# Nanobody variants against UPF0235 protein AMS20_00905

The starting design is a 125-residue nanobody (VHH) modelled against UPF0235 protein AMS20_00905 from Gemmatimonadales. Every structure and outcome here comes from computation, and no binding has been measured.

Target sequence: MQFHVQPRASRTEVVGWHGDAIKVRLAAPPVDGTANAALLTFLADTLDVPRTSVHLVSGSTSRRKRIAITGRSVEEAYRALGLA

Starting design: QVQLVESGGGSVQAGGSLRLSCVASGDTDGIRISGWFRQAPGKEREGVAALVNSDGETYYADSVKGRFTVSLDNAKNTVYLQMNSLKPEDTALYYCAAIVRVLDSSGRIIYEDYWGQGTQVTVSA

The predicted pose of the binder on its target:
């Protein structure tokens, strides 16, 4: 699934679509390098899956990120994110 | 709600050590990332160290790597910052921070930041 990350927000939340990507506001992490960990942890919480079911595939230094999710169908994931 | 209280700040000579503590209370089960920021006079607040609560993975600012260690005692809801080989440049107000899972008014999961009041660290040349 593709995500577009808006950094330095006041809170972390799904806010809709940015083109074909899911738009997520991401609260400022305490230290550079924790932003991806915060995003993956947030998605695991929101989808109610183990943290190990959520992996960054590409975009480690980019706002546009590709994330692999196991244990949920695409339809289940969209519903949990408030997009379906 | 989460409350964060820092302690352990003080004055020390260059080359010395201090250990900061941050005790979390309230709805602490929602804490996902714990960390430390600092703000020196005339500078912007900067991140110092962070820990992912679920797996213990740690992250450090380049300026403190090898000298500072962040750790968690889950049983005490306490995050520590061990500061060794302190330099005058480390003089700052140190803040504990946490990123916490909460539910918004519609019942959706979001993350929010919580902050302590800060503890002063002063390193003399």
């Amino acid at each position: 699934m593709q995500f577009h990350v808006q950094p330095r927000a006041s809170r972390t939340e799904v806010v809709g679509w940015h083109g074909d990507a899911i738009k997520v506001r991401l609260a400022a992490p305490p230290v550079d390098g924790t932003a991806n960990a915060a995003l993956l942890t947030f998605l695991a919480d929101t989808l109610d899956v183990p943290r190990t079911s959520v992996h960054l595939v590409s975009g480690s230094t980019s706002r546009r990120k590709r994330i692999a999710i196991t244990g949920r169908s695409v339809e289940e994931a969209y519903r949990a994110l408030g997009l379906a | 709600q989460v409350q964060l209280v820092e302690s352990g700040g003080g004055s020390v000579q260059a080359g010395g050590s201090l250990r900061l503590s941050c005790v979390a209370s309230g709805d602490t089960d929602g804490i996902r990332i714990s960390g430390w920021f600092r703000q020196a006079p005339g500078k912007e607040r900067e991140g110092v160290a962070a820990l992912v609560n679920s797996d213990g993975e740690t992250y450090y600012a380049d300026s403190v790597k090898g000298r500072f260690t962040v750790s968690l005692d889950n049983a005490k809801n306490t995050v520590y910052l061990q500061m060794n080989s302190l330099k005058p440049e480390d003089t700052a107000l140190y803040y504990c921070a946490a990123i916490v899972r909460v539910l918004d008014s519609s019942g959706r999961i979001i993350y929010e930041d919580y902050w302590g009041q800060g503890t002063q660290v002063t390193v003399s040349a």

Numbering runs sequentially along each chain, without an antibody scheme. The binder's CDR3 lies between a target strand and helix: Y111 makes a backbone hydrogen bond with strand residue T12 and reaches T41, F42 and D45 on the helix. From CDR1, R32 forms a salt bridge with target D45, and I33 touches A38. Binder F37 and I99 meet a target loop at P29, while Y59 of CDR2 covers target G33 and T34.

Each variant changes one binder residue in the reference, the best design up to that point.

## E112D

E112D, in CDR3, ranks lower than the starting design. The glutamate only grazes target R11, whereas the shorter aspartate lies against it and forms a salt bridge. That looks like a gain, so the contacts do not explain the result. E112 stays.

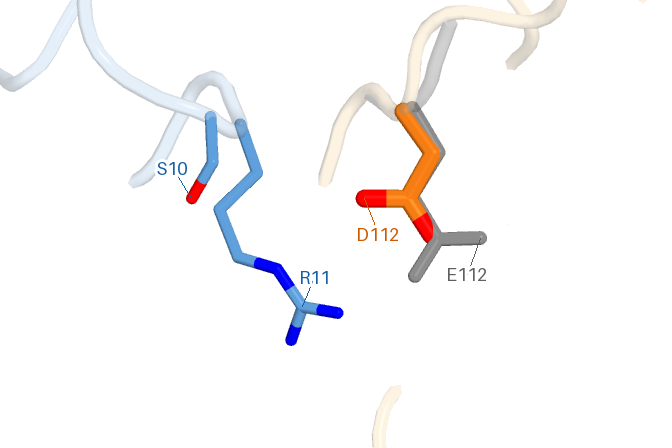
E112D beside target S10 and R11, with the old side chain gray, the new one orange and target residues blue. Only one of the repeated predictions is pictured each time, with dashes for its possible hydrogen bonds; the description keeps to bonds found in a majority of the models.

## D113M

With D113M in CDR3, the design is expected to be a stronger binder. The aspartate has no lasting contact with the target, while methionine lies along target A27, A28 and P29. Binder E112 also settles against R11. A flexible, nonpolar side chain probably suits this alanine and proline surface better than a charged one. This variant becomes the reference.

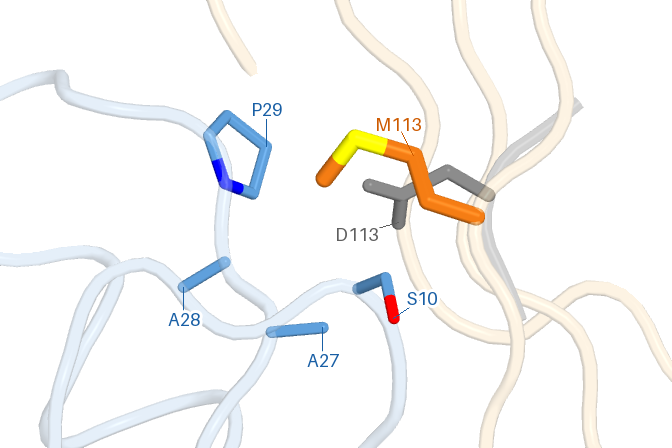
D113M with target S10, A27, A28 and P29.

## I99L

The CDR3 change I99L is predicted to be tolerated, with no clear gain. Isoleucine touches target A28 and P29, leucine touches A27 instead, and binder I109 picks up target F42. One aliphatic contact with the loop seems to replace another. The reference keeps I99.

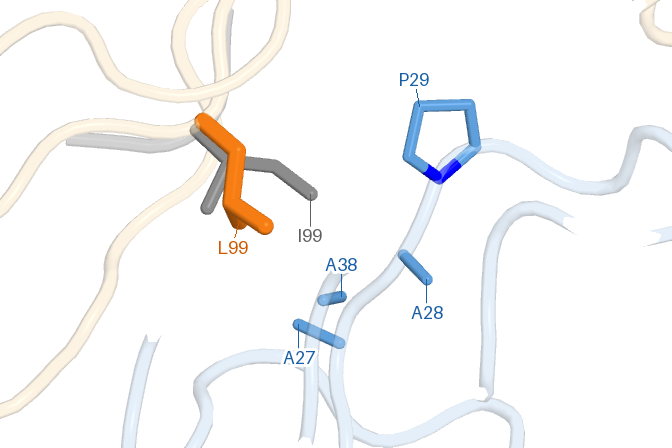
I99L with target A27, A28, P29 and A38.

## I109P

The modelled interface deteriorates with I109P. In CDR3, isoleucine rests against target D45, but proline merely brushes F42 and T46. Its short ring may lack the reach to cover the helix, and it also constrains the backbone. The change is dropped.

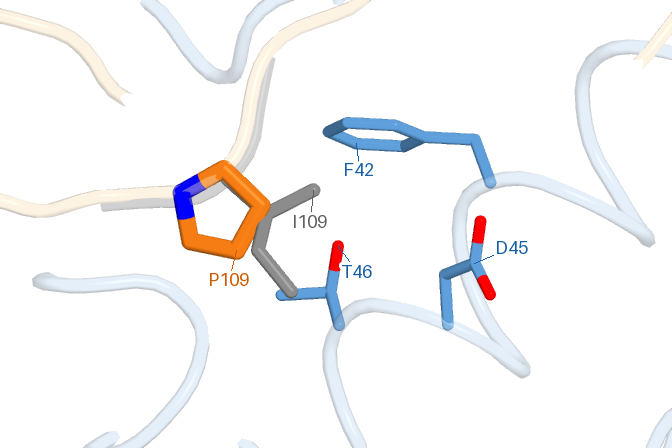
I109P with target F42, D45 and T46.

## Y111F

Y111F ranks level with the reference. Phenylalanine keeps the backbone hydrogen bond to target T12 and the contacts with T12, T41, F42 and D45. Without the hydroxyl, the hydrogen bonds to D45 and to the backbone of T41 and F42 disappear. Binder I99 also leaves A28, and E112 leaves R11. The ring's fit appears to matter more than the hydroxyl. Y111 remains for now.

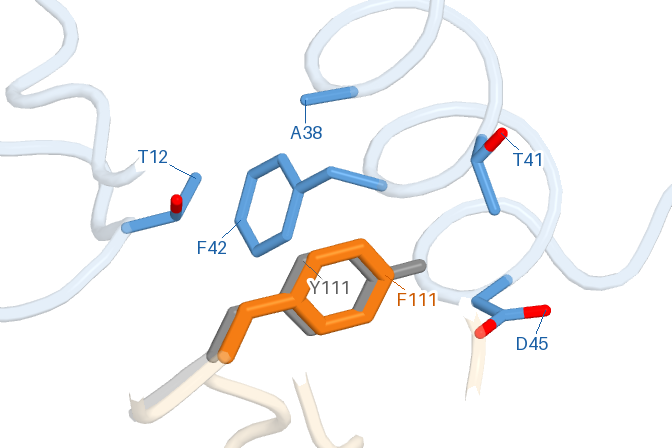
Y111F with target T12, T41, F42 and D45.

## Y59V

Y59V, in CDR2, is predicted to be severely damaging. The tyrosine spans target G33 and A37 in the reference, while valine touches G33 and T34. Binder I33, A50 and I99 all lose contact with target P29, and a new salt bridge between binder E44 and target R8 does not compensate. The large ring may help seat the whole nanobody on the loop and helix. Y59 is retained.

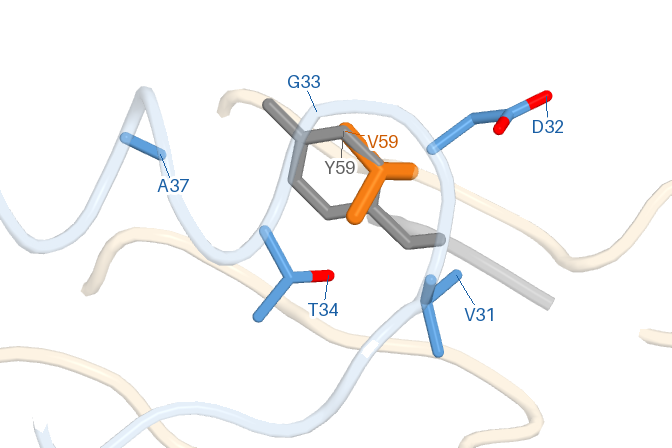
Y59V with target G33, T34 and A37.

## Y111V

Y111V is expected to be a much weaker binder. Valine preserves the backbone bond to target T12 and still touches T12 and F42, but loses T41, D45 and the side-chain hydrogen bonds. Binder I33 gains target A37 and I109 gains F42, to little avail. Since phenylalanine does without those hydrogen bonds too, the likelier problem is that valine is too short to bridge strand and helix. It is not kept.

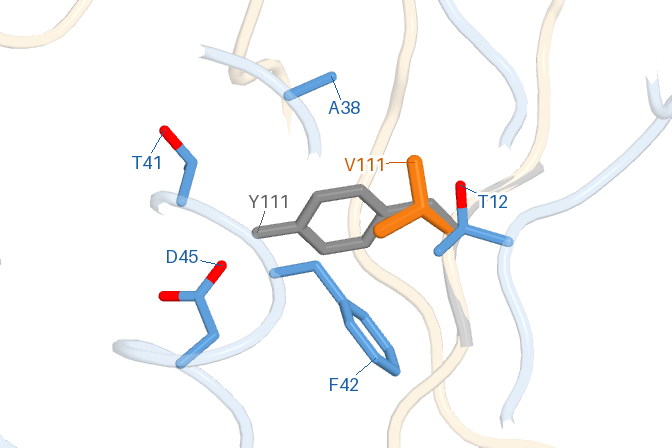
Y111V with target T12, T41, F42 and D45.

## Y111W

Y111W is computed to be strongly unfavorable. Tryptophan touches the same target residues as tyrosine and keeps the hydrogen bonds to T12 and D45, losing those to the helix backbone. Around it, binder R101 gains a salt bridge with D45 and R108 a hydrogen bond to the V14 backbone, while R32 leaves T41 and E112 leaves R11. These exchanges do not readily explain so large a drop, though the double ring may be too bulky for the site. The reference is unchanged.

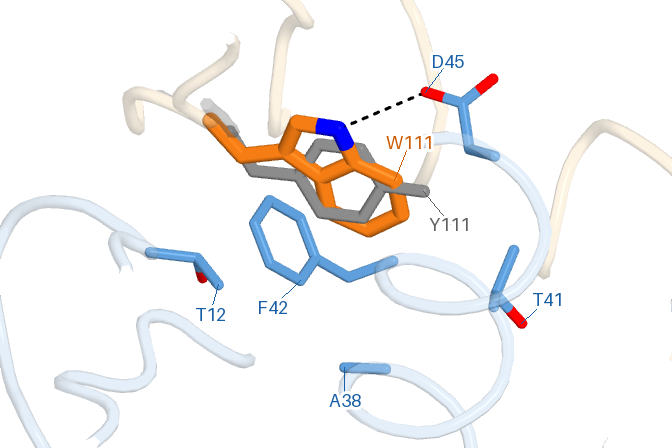
Y111W with target T12, T41, F42 and D45.

## Y111H

The modelled interface improves with Y111H. Histidine keeps the backbone bond to target T12, lies against T41 and F42, and hydrogen-bonds to D45. It gives up tyrosine's other contacts, and binder I99 and E112 lose A28 and R11, so the gain does not come from touching more of the target. A compact ring with a polar nitrogen may fit more comfortably beside the acidic D45. The reference now carries Y111H/D113M.

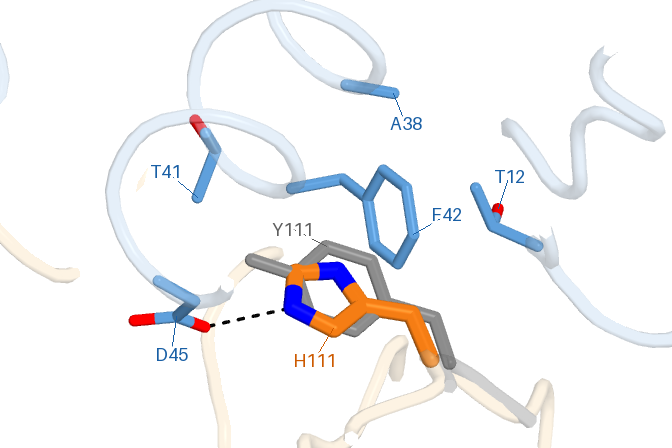
Y111H with target T12, T41, F42 and D45.

## I110V

I110V, in CDR3, leaves the ranking essentially unchanged. Isoleucine contacts target E13, whereas the smaller valine only skims T12, E13 and F42. Binder E112 regains R11. Close contact with E13 appears dispensable, but with nothing gained, I110 stays.

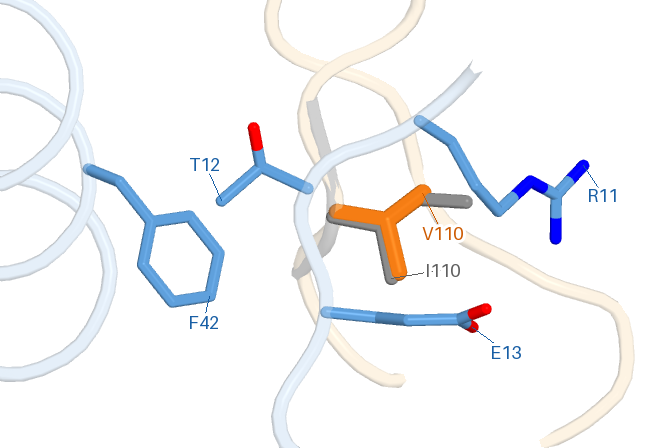
I110V with target R11, T12, E13 and F42.

## S54V

The CDR2 change S54V is computed to be neutral. Serine makes no consistent target contact, and valine comes just within reach of target R51. The position is probably too peripheral for the added nonpolar surface to help. S54 is kept.

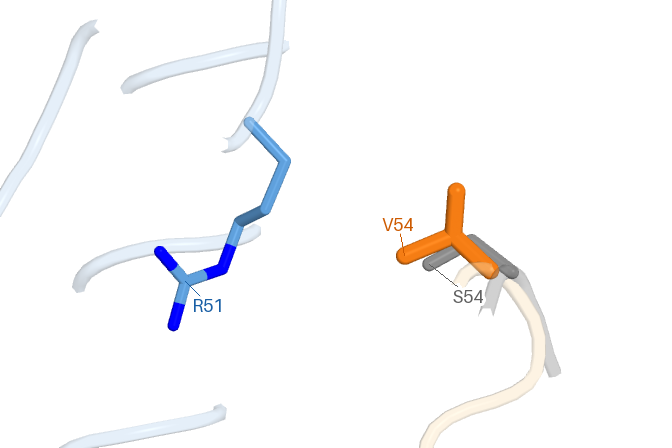
S54V with target R51.

## I109W

I109W is predicted to be damaging. Tryptophan gives up isoleucine's contact with target D45 and only glances off F42. Binder R101 also loses D45, and I110 loses E13. In exchange, R108 forms a salt bridge with E13, H111 moves against D45 and E112 meets R11. The bulky ring may rearrange CDR3 without itself settling on the helix. The change is set aside.

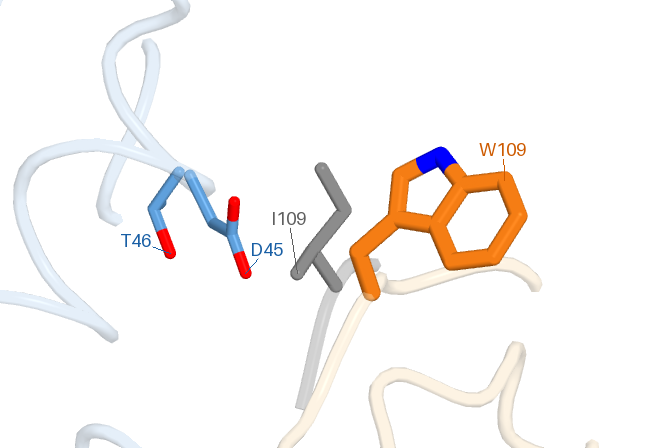
I109W with target D45 and T46.

## N53H

N53H, in CDR2, ranks about the same as the reference. Neither asparagine nor histidine engages the target in any sustained way, which probably explains the indifference. Binder I109 adds a contact with target T46, without evident benefit. N53 remains.

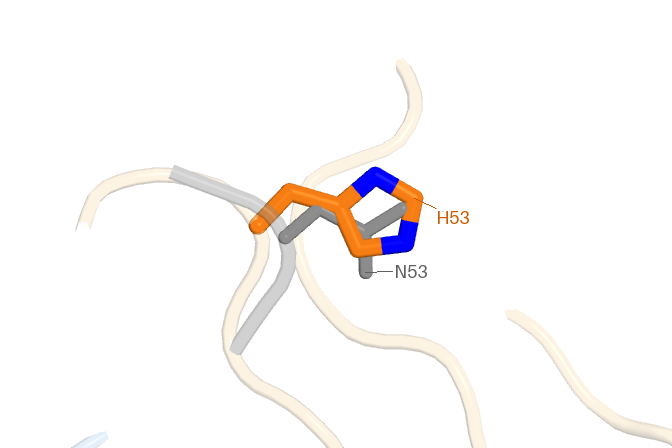
N53H, with no target residue near enough to draw.

## I109L

I109L is predicted to be tolerated, though no better than the reference. Leucine keeps the contact with target D45 and adds F42 and T46, while binder E112 touches R11. Proline and tryptophan both lose D45, which suggests that a medium aliphatic side chain able to rest there is what this position needs. I109 stays.

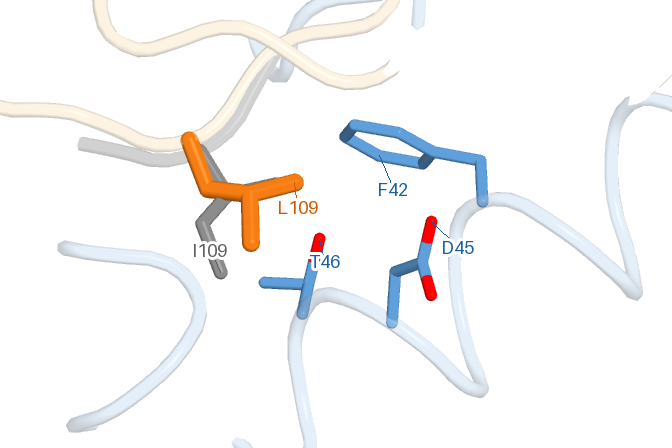
I109L with target F42, D45 and T46.

## M113D

Restoring aspartate with M113D gives what is expected to be a weaker binder. In the current reference, methionine covers target A27 and A28, and its backbone hydrogen-bonds to S10. Aspartate loses that bond and has only faint contact with A9, S10 and A27. The preference for methionine therefore holds with histidine at 111 as well, and M113 is retained.

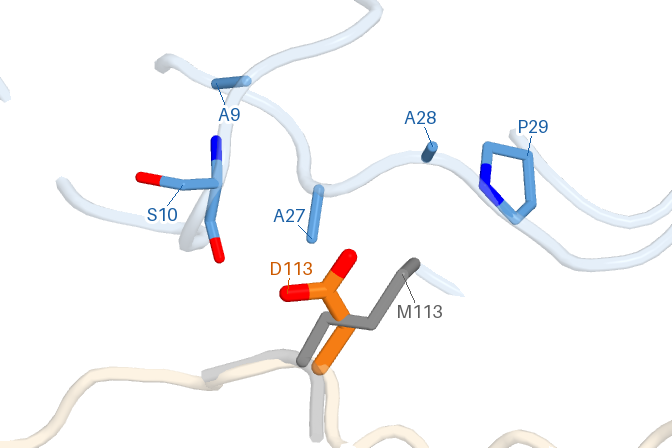
M113D with target A9, S10, A27, A28 and P29.

## M113Y

M113Y neither raises nor lowers the ranking appreciably. Tyrosine preserves the backbone bond to target S10, lies against S10 and A27, and hydrogen-bonds to the A28 backbone. Binder I99 regains A28. Either large, uncharged side chain seems able to cover this loop. The reference keeps methionine.

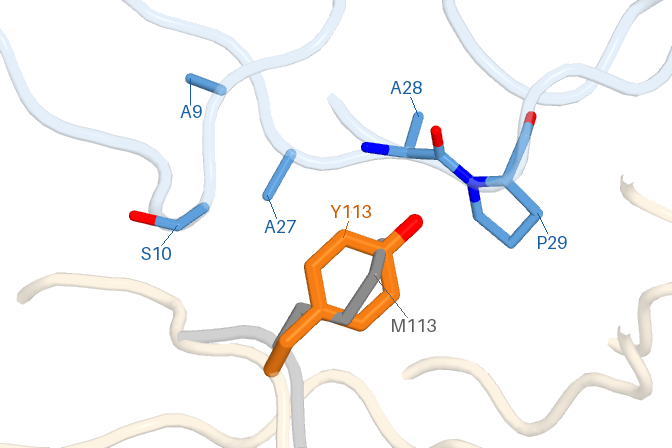
M113Y with target S10, A27, A28 and P29.

## A50V

For A50V, in CDR2, the modelled interface holds steady. Alanine touches target P29, and valine extends this to V31 and T34. However, binder I33 loses P29, and I99 loses A27 and P29. The larger side chain seems to take over loop contact from its neighbors with no net benefit. A50 stays.

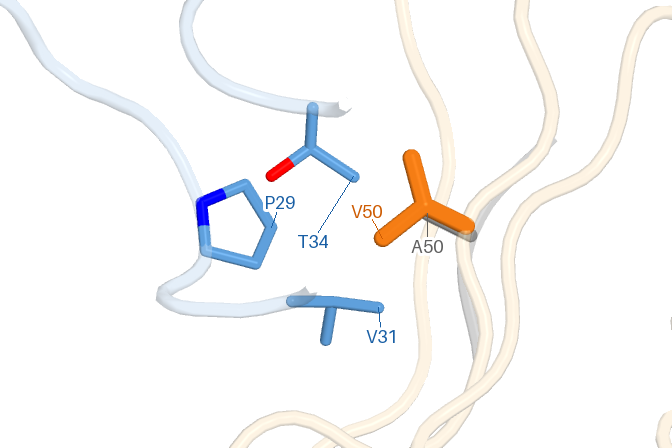
A50V with target P29, V31 and T34.

## The resulting design

The best design is Y111H/D113M. It ranks far higher than the start, and its interface is predicted with confidence.

Final sequence: QVQLVESGGGSVQAGGSLRLSCVASGDTDGIRISGWFRQAPGKEREGVAALVNSDGETYYADSVKGRFTVSLDNAKNTVYLQMNSLKPEDTALYYCAAIVRVLDSSGRIIHEMYWGQGTQVTVSA

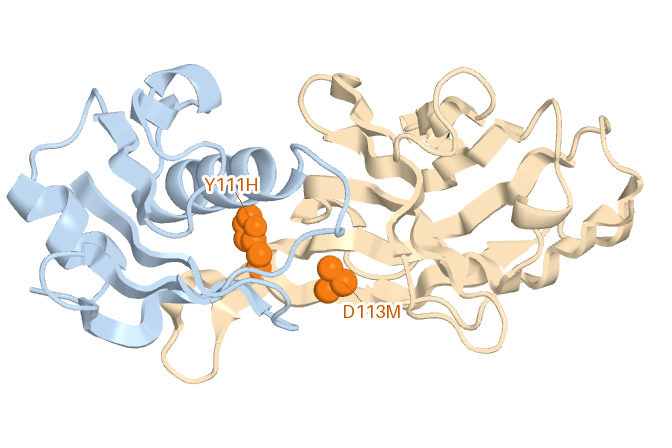
The whole final complex, with the target pale blue, the binder pale orange and the changed side chains at 111 and 113 as orange spheres.

## What this target wants

The predictions favor a CDR3 that hydrogen-bonds through its backbone to target T12 and S10, from binder positions 111 and 113. Position 111 needs a single aromatic ring against target T41 and F42. Histidine, which also bonds to D45, ranks highest, and tyrosine and phenylalanine come next. Position 113 favors a large, uncharged side chain, methionine or tyrosine, over the A27–A28 loop. Position 109 suits isoleucine or leucine against D45, and position 59 strongly favors tyrosine over valine near G33 and A37.

Binder R32 pairs with target D45, and I33 and F37 help cover P29, but these positions were not varied. Nor was binder D62, which sits near the like-charged target D32. The changes tried at 50, 53, 54, 99 and 110 make little difference.

The predictions argue most strongly against valine or tryptophan at 111 and valine at 59, and also against proline or tryptophan at 109 and aspartate at 112 or 113. A new salt bridge alone is a poor guide here, since several variants gain one and still rank lower.